# Mutating a nanobody against a bacterial MmcQ-like protein

The nanobody covers a mostly helical surface of a bacterial MmcQ-like protein, where acidic side chains lie among hydrophobic patches and a few loop residues. All structures and effects on binding described here come from computational prediction, not measurement.

Target sequence: MDFEMLKKYLFDLPESKLEFPFGTDTMVFKVMGKMFALISWQAEPLRLSLKCDPDLSVHLREVHEAITPGYHMSKIHWNTVIIDGSLEDELITEMIDHSYQSVVDLLPKRLKKQLEKNILKAEKAKQEWKTNPPIEM

Starting nanobody: EVQLVESGGGLVKPGGSLRLSCAASGFLVRINKMAWFRQAPGKEREFVSKINRAGNIKYADSVKGRFTISRDNAKNSLYLQMNSLRAEDTAVYYCARVDLAGLGSRDIWGQGTLVTVSS

Predicted starting complex, target first:
């Protein structure tokens, strides 16, 4: 997993928004205004911070040296994943999905409903483009 | 309220077909890893099939070529088409939202639907 693959995966999550609230060294990915992933993109190796259930965090840290407590974040709810080649890409993407879903599950009901509407609207627009392309021959 | 409700189970003869449905509420199937599991009497629950957010699919070896997982994002539903059914497919089938291969506390399970394959 390299930086471009990681960035693309995070950006392609539904309603994912990229921001720089802590300066240009940290990329912050949000859904409905809530952070679900942070990348220290100048770090070597790359560092990816993700939200994670506390019990699952303990299991992951015990098995993988590259999974450490969150840096500058709640150590109970956040892990830092070191992208040093020791972790399978599937595990990294599953941890990203877990973080995204954890954040979405904790959204206020109103924002959850709005997110669902936004996703369905985006899927409908994508389907209409596929069947009725804007460029006609 | 988060809920999964399975339907479509029943009695079918060997070689027959059934289509299981799973209606989700309180979350979108589109953005989750979804799976089917089954549990035969006196046996441990076993994996049948999964589909992730990107649409990548996996099957247990015992069902490859006979079972097809799919989803309908507009109806917020997951499906399992079961063809060429055998006696060993008799089980309660469960729909699930799964997280990190069932390691997370955020797994959601349906109540199950019984499939009986018998002469």
């Amino acid at each position: 997993m390299d930086f471009e693959m990681l960035k693309k995966y995070l950006f392609d999550l539904p309603e994912s928004k990229l921001e720089f609230p802590f300066g240009t060294d940290t990329m912050v990915f949000k859904v409905m205004g809530k952070m679900f992933a942070l990348i220290s993109w100048q770090a070597e190796p790359l560092r990816l911070s993700l939200k994670c259930d506390p019990d699952l965090s303990v299991h992951l840290r015990e098995v993988h040296e590259a999974i450490t407590p969150g840096y500058h974040m709640s150590k109970i709810h956040w892990n830092t994943v070191i992208i040093d080649g020791s972790l399978e890409d599937e595990l990294i993407t599953e941890m990203i999905d877990h973080s995204y879903q954890s954040v979405v599950d904790l959204l206020p009901k109103r924002l959850k409903k709005q997110l669902e509407k936004n996703i369905l609207k985006a899927e409908k627009a994508k389907q209409e483009w596929k069947t009725n392309p804007p460029i006609e021959m | 309220e988060v809920q999964l409700v399975e339907s479509g189970g029943g009695l079918v003869k060997p070689g027959g077909s059934l289509r299981l449905s799973c209606a989700a509420s309180g979350f979108l199937v589109r953005i989750n890893k979804m799976a089917w599991f089954r549990q035969a009497p006196g046996k441990e629950r076993e994996f049948v099939s999964k589909i992730n957010r990107a649409g990548n699919i996996k099957y247990a070896d015992s069902v490859k070529g006979r079972f097809t997982i799919s989803r309908d994002n507009a109806k917020n539903s997951l499906y399992l088409q079961m063809n060429s059914l055998r006696a060993e497919d008799t089980a309660v089938y469960y729909c699930a939202r799964v997280d990190l291969a069932g390691l997370g506390s955020r797994d959601i399970w349906g109540q199950g639907t019984l499939v009986t394959v018998s002469s």

Each variant is built on the working design, the best so far, which at first is the starting nanobody.

## D99E

The D99E variant should bind the target less tightly than the working design. In CDR3, Asp99 rests against target His98 and hydrogen-bonds to it. Glutamate keeps the charge and adds a methylene, which may spoil the spacing, but the variant cannot be placed reliably enough to tell.

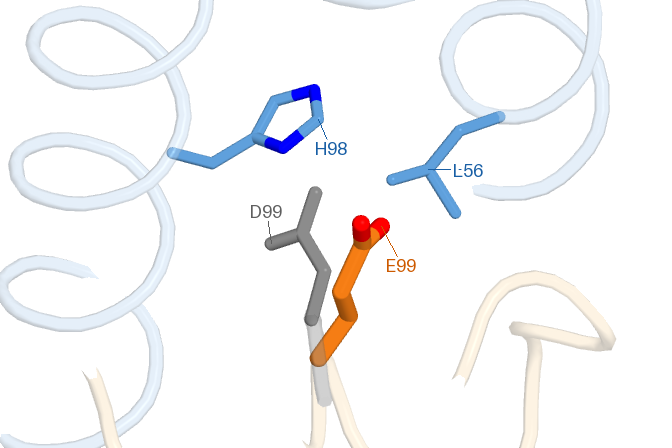
D99E near target Leu56 and His98, with the old side chain in gray, the new one in orange and target residues in blue. In every panel, a dashed line is a polar contact in that particular model; the text follows the consensus of the predictions, so the two can differ.

## N32Y

Set against the working design, the N32Y variant shows far superior predicted binding. Asn32 in CDR1 hydrogen-bonds to target Gln101, whereas tyrosine lies against that residue and hydrogen-bonds to target Asp105. The ring plausibly supplies packing surface while carrying its hydroxyl out to the carboxylate.

Nearby, binder Ile31 moves from target Pro14 and Ile119 to target Tyr100, and binder Arg30 takes over the vacated contacts. Binder Arg97 loses its salt bridge to target Asp105. N32Y is carried forward.

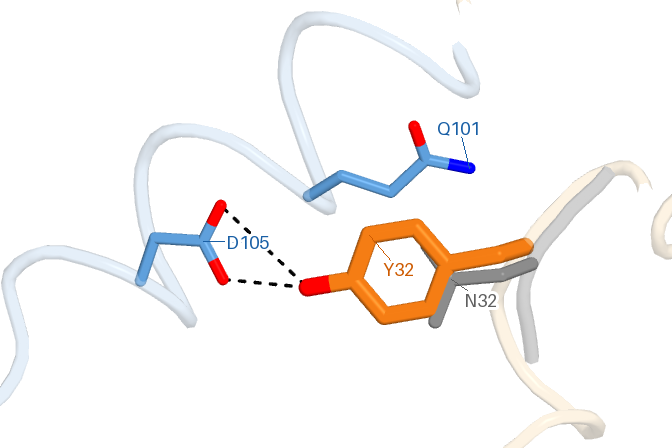
N32Y with target Gln101 and Asp105.

## R106K

R106K is likely a wash. Arg106 in CDR3 forms a salt bridge with target Asp105, while lysine only grazes target Asp53. That bridge appears dispensable here, and the working design is unchanged.

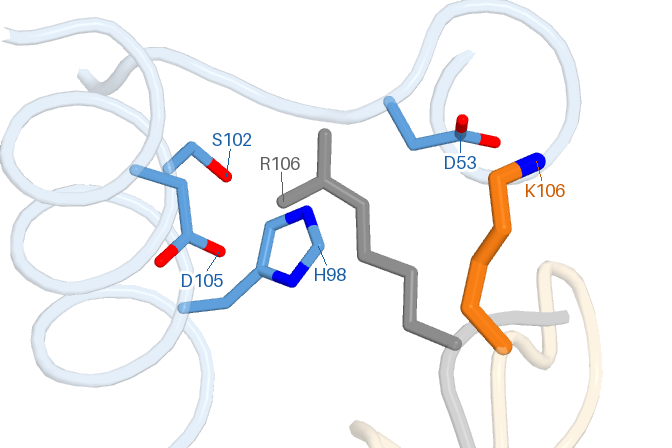
R106K with target Asp53, His98, Ser102 and Asp105.

## I31V

I31V in the binder is expected to lower affinity sharply. Ile31 in CDR1 contacts target Tyr100 and Val104. Valine keeps the first contact and the backbone hydrogen bond to target Gln101, but no longer reaches Val104. One missing methyl group probably leaves this hydrophobic patch underfilled, and new salt bridges from binder Lys50 to target Glu90 and Glu94 do not compensate.

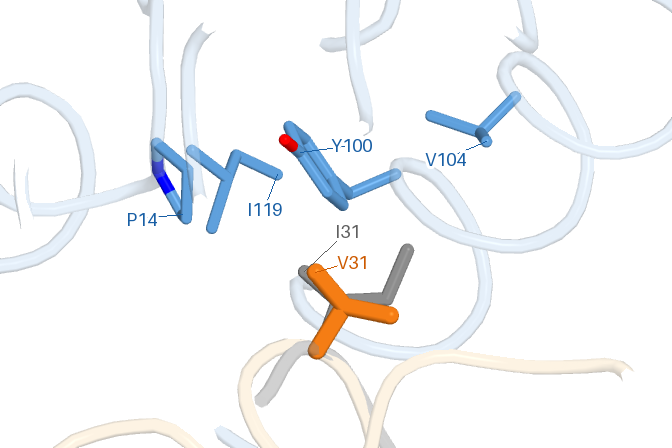
I31V with target Pro14, Tyr100, Val104 and Ile119.

## L28G

The L28G variant should bind less tightly than the working design. Leu28 in CDR1 lies across target Glu116, Ile119 and Leu120, on one face of a helix. Glycine offers only a backbone hydrogen bond to Glu116, apparently a poor exchange for that nonpolar cover.

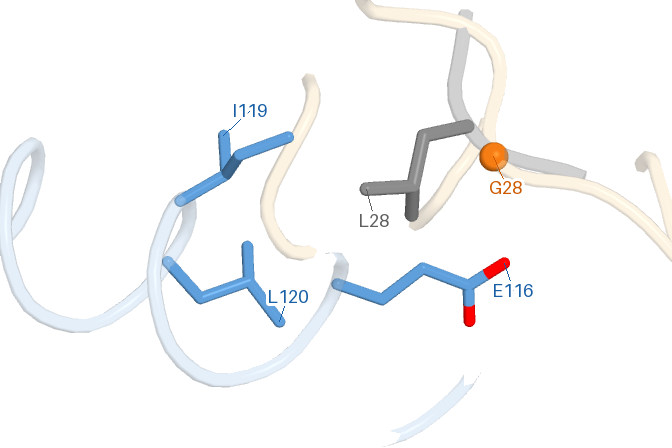
L28G with target Glu116, Ile119 and Leu120.

## L28K

Compared with the working design, the L28K variant is far inferior in modelled binding. Lysine still touches target Glu116 but forms no salt bridge with it, and it gives up target Ile119 and Leu120. A charged tip seems ill suited to these two aliphatic residues.

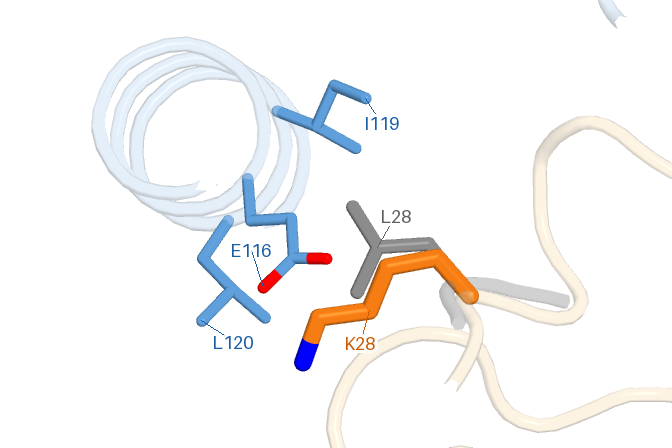
L28K with target Glu116, Ile119 and Leu120.

## R106N

R106N likely makes little difference. Asparagine holds no lasting contact with the target, so the bridge from binder Arg106 to target Asp105 disappears. Binder Arg97 picks up the same carboxylate, which may offset the loss. The working design keeps Arg106.

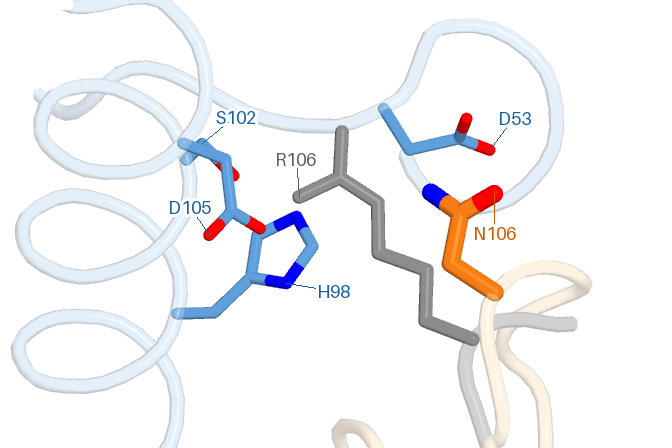
R106N with target Asp53, His98, Ser102 and Asp105.

## K33Y + R53Y

K33Y + R53Y is expected to lower affinity greatly. Lys33 in CDR1 pairs with target Glu94. Arg53 in CDR2 pairs with target Asp97, hydrogen-bonds to target Tyr9 and leans on target Leu13. Removing two positive charges from this acidic stretch is a plausible cause, but the variant yields no dependable binding geometry, and neither mutation can be blamed alone.

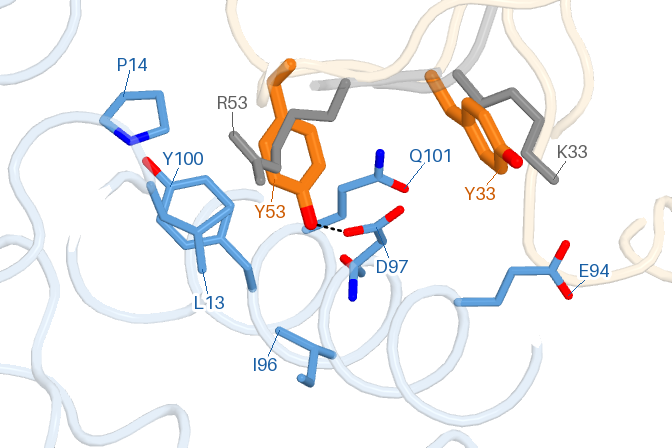
K33Y + R53Y with target residues including Leu13, Glu94 and Asp97.

## K58G

The K58G variant should bind about as well as the working design. Glycine removes the salt bridge between Lys58 in CDR2 and target Glu90. Binder Lys50 engages that glutamate instead, perhaps making Lys58 redundant. The mutation is not kept.

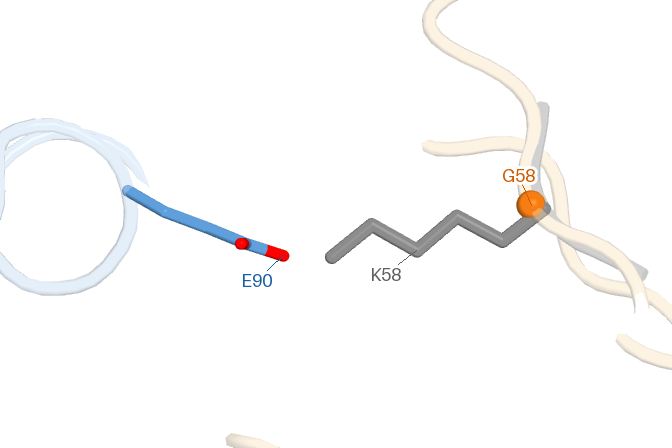
K58G with target Glu90.

## S105N

Set beside the working design, the S105N variant is essentially indistinguishable in predicted binding. Ser105 in CDR3 only brushes target Asp53, and asparagine finds no stable partner, so little seems to be at stake. Serine stays.

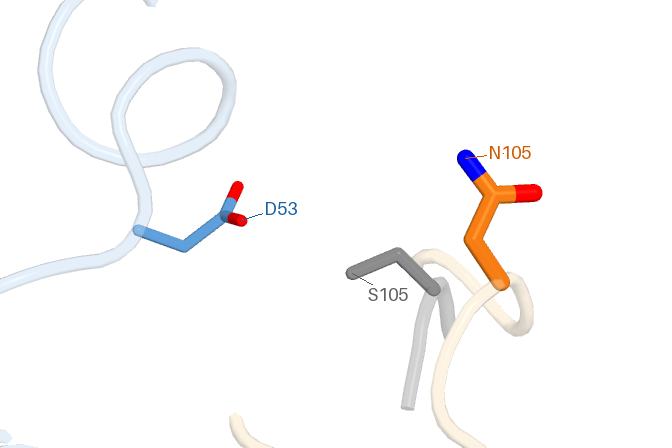
S105N with target Asp53.

## L28N

L28N is likely a setback. Asparagine retains contact with target Ile119 but loses target Glu116 and Leu120. It is close to leucine in size, which suggests that this position needs hydrophobic character as well as bulk.

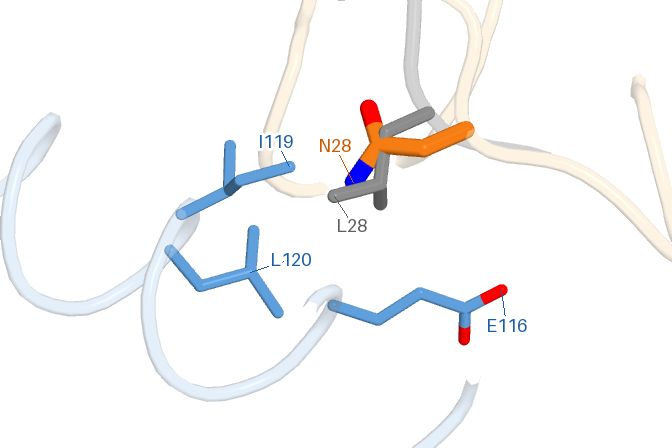
L28N with target Glu116, Ile119 and Leu120.

## R30S + L103G

R30S + L103G is expected to raise affinity. Arg30 in CDR1 contacts target Pro14 and Ile119 and forms a salt bridge with target Glu123, but it also sits near the positive charge of target Lys126. Serine holds Glu123 through a hydrogen bond without that repulsion. In CDR3, Gly103 gives up leucine's contacts with target Leu56 and His59.

Elsewhere, target Asp105 gains packing from binder Tyr32 and regains its bridge to binder Arg97, while binder Ile31 loses target Val104. Charge relief or a more flexible CDR3 could explain the gain, but the two mutations are not tested apart. Both are carried forward.

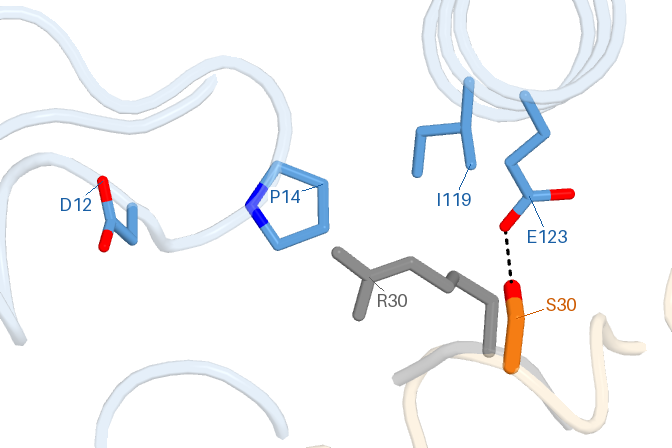
R30S with target Asp12, Pro14, Ile119 and Glu123.

## R53K

The R53K variant should bind much less tightly than the working design. Lysine lies against target Leu13, Asp97 and Tyr100, but lacks arginine's salt bridge to Asp97 and its hydrogen bond to target Tyr9. The bridge from binder Arg97 to target Asp105 also goes. Positive charge alone seems insufficient where a broad guanidinium group can serve two partners.

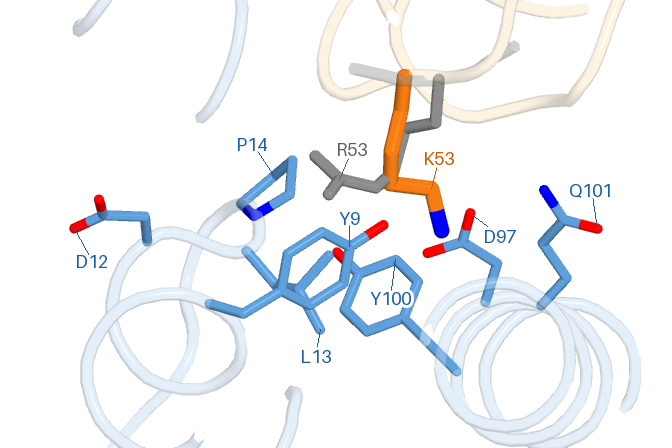
R53K with target residues including Tyr9, Leu13, Asp97 and Tyr100.

## G102E

Against the working design, the G102E variant has superior computed binding. Neither glycine nor glutamate at this CDR3 position touches the target consistently, so the contacts do not explain the result. G102E joins the working design.

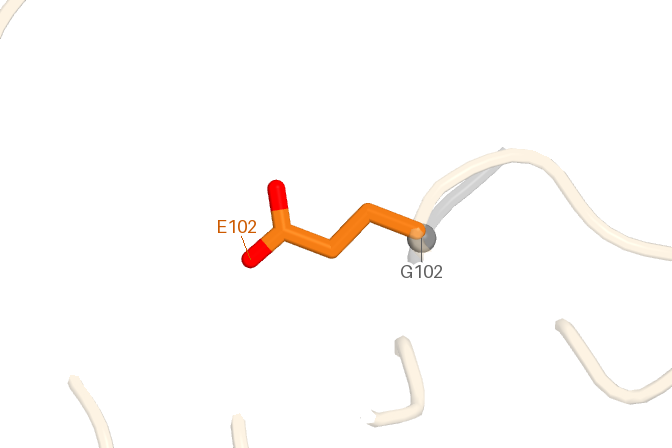
G102E, with no target residue close enough to be drawn.

## Y32K + L100I

Y32K + L100I is likely a major setback. Binder Lys32 stays against target Gln101 and forms a salt bridge with target Asp105, but the ring's packing on Asp105 is gone. Binder Arg97 loses its own bridge to that residue, and binder Ile31 leaves target Tyr100. In CDR3, Ile100 keeps leucine's contacts with target Leu56, Glu94 and Met95. The disruption points toward Y32K, though this pair alone cannot establish that.

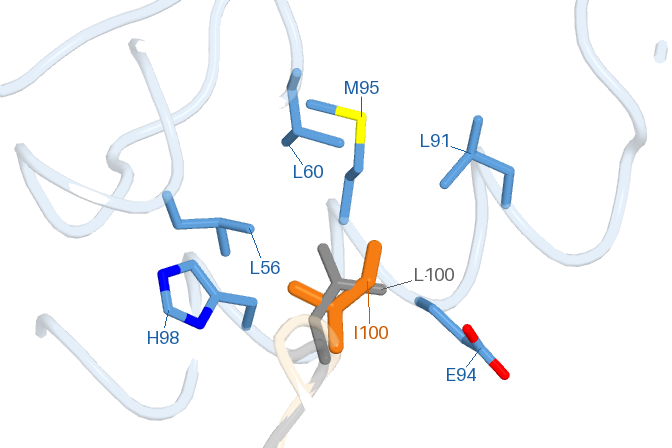
L100I with target Leu56, Leu60, Leu91, Glu94, Met95 and His98.

## I31T

I31T is expected to cut affinity substantially. Threonine preserves the backbone hydrogen bond to target Gln101 but trades target Tyr100 for target Ile119. Target Asp105 also loses packing from binder Tyr32 and its bridge to binder Arg97. Like valine, threonine is shorter than isoleucine, and its hydroxyl probably suits the hydrophobic patch poorly.

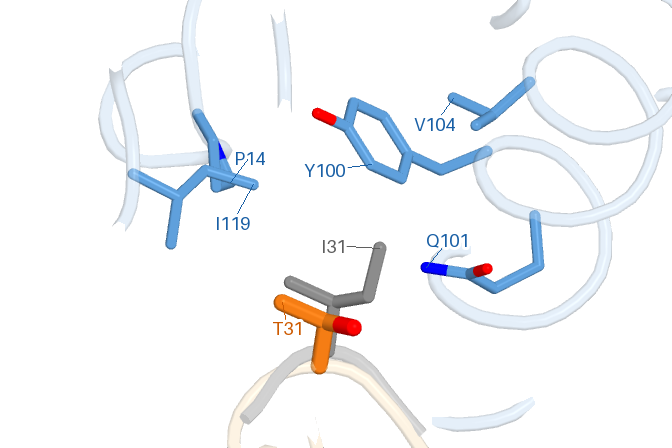
I31T with target Pro14, Tyr100, Gln101, Val104 and Ile119.

## L100I

The L100I variant should bind about as well as the working design. Isoleucine covers target Leu56, Glu94 and Met95 as leucine does, and adds target His98. This tolerance implicates Y32K as the main liability in the earlier pair. The working design keeps Leu100.

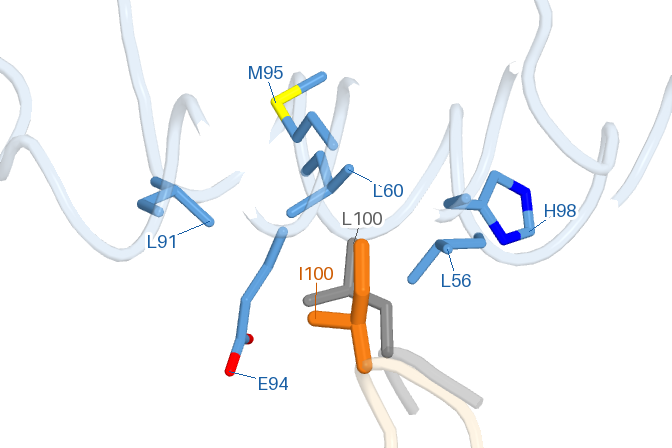
L100I with target Leu56, Leu60, Leu91, Glu94, Met95 and His98.

## Y32N

Compared with the working design, the Y32N variant shows inferior predicted binding. Asparagine touches target Gln101 but loses both the packing and the hydrogen bond to target Asp105, and binder Arg106 releases target Asp53. This reversal supports the idea that tyrosine's reach still matters after the other mutations.

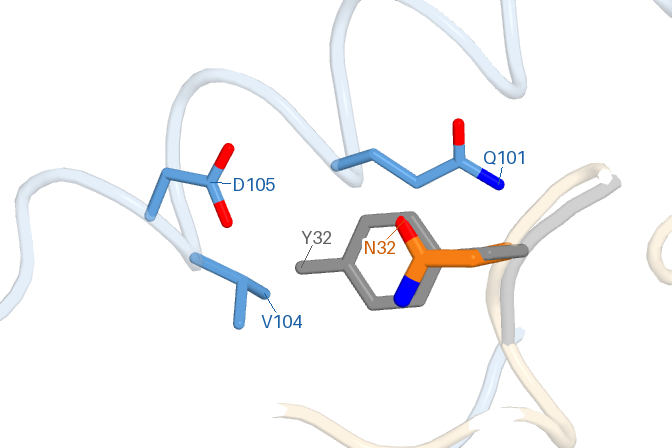
Y32N with target Gln101, Val104 and Asp105.

## N32Y + R30S + L103G + G102E

The best design in the series carries these four mutations. It is predicted to bind far better than the starting nanobody, and its interface is modelled with confidence.

Final nanobody: EVQLVESGGGLVKPGGSLRLSCAASGFLVSIYKMAWFRQAPGKEREFVSKINRAGNIKYADSVKGRFTISRDNAKNSLYLQMNSLRAEDTAVYYCARVDLAEGGSRDIWGQGTLVTVSS

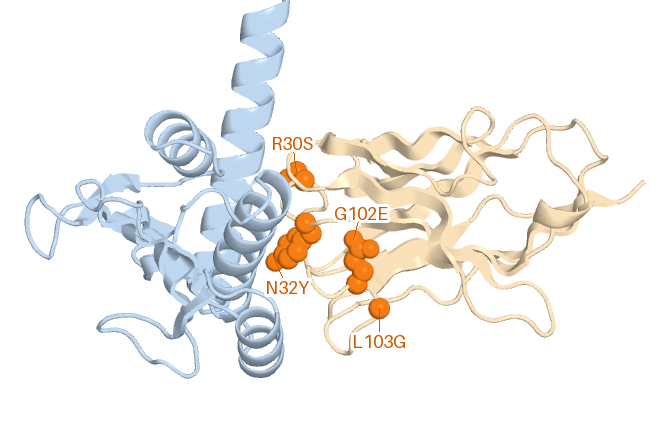
The final complex, with the target in pale blue, the binder in pale orange and side chains that differ from the start as orange spheres.

## What this target wants from a binder

The predictions favor a CDR1 that fits closely against the target's helices. Binder Leu28 provides hydrophobic cover for target Ile119 and Leu120, binder Ile31 rests on target Tyr100, and binder Tyr32 spans target Gln101 and Asp105. In CDR2, they favor arginine at position 53, engaging both Tyr9 and Asp97 of the target.

In CDR3, aspartate is preferred to glutamate at position 99, facing target His98, while either leucine or isoleucine serves at binder position 100. Binder Ser30 and Gly103 are supported only as a pair, and binder Glu102 helps for no visible reason. The bridge from binder Lys33 to target Glu94 persists but is never tested alone. Binder positions 58, 105 and 106 tolerate the substitutions tried.

The predictions argue against making the hydrophobic CDR1 residues smaller or more polar, and against treating lysine as a substitute for binder Arg53. Extra salt bridges are a poor guide on this acidic surface, since several variants gain them and still fare far worse.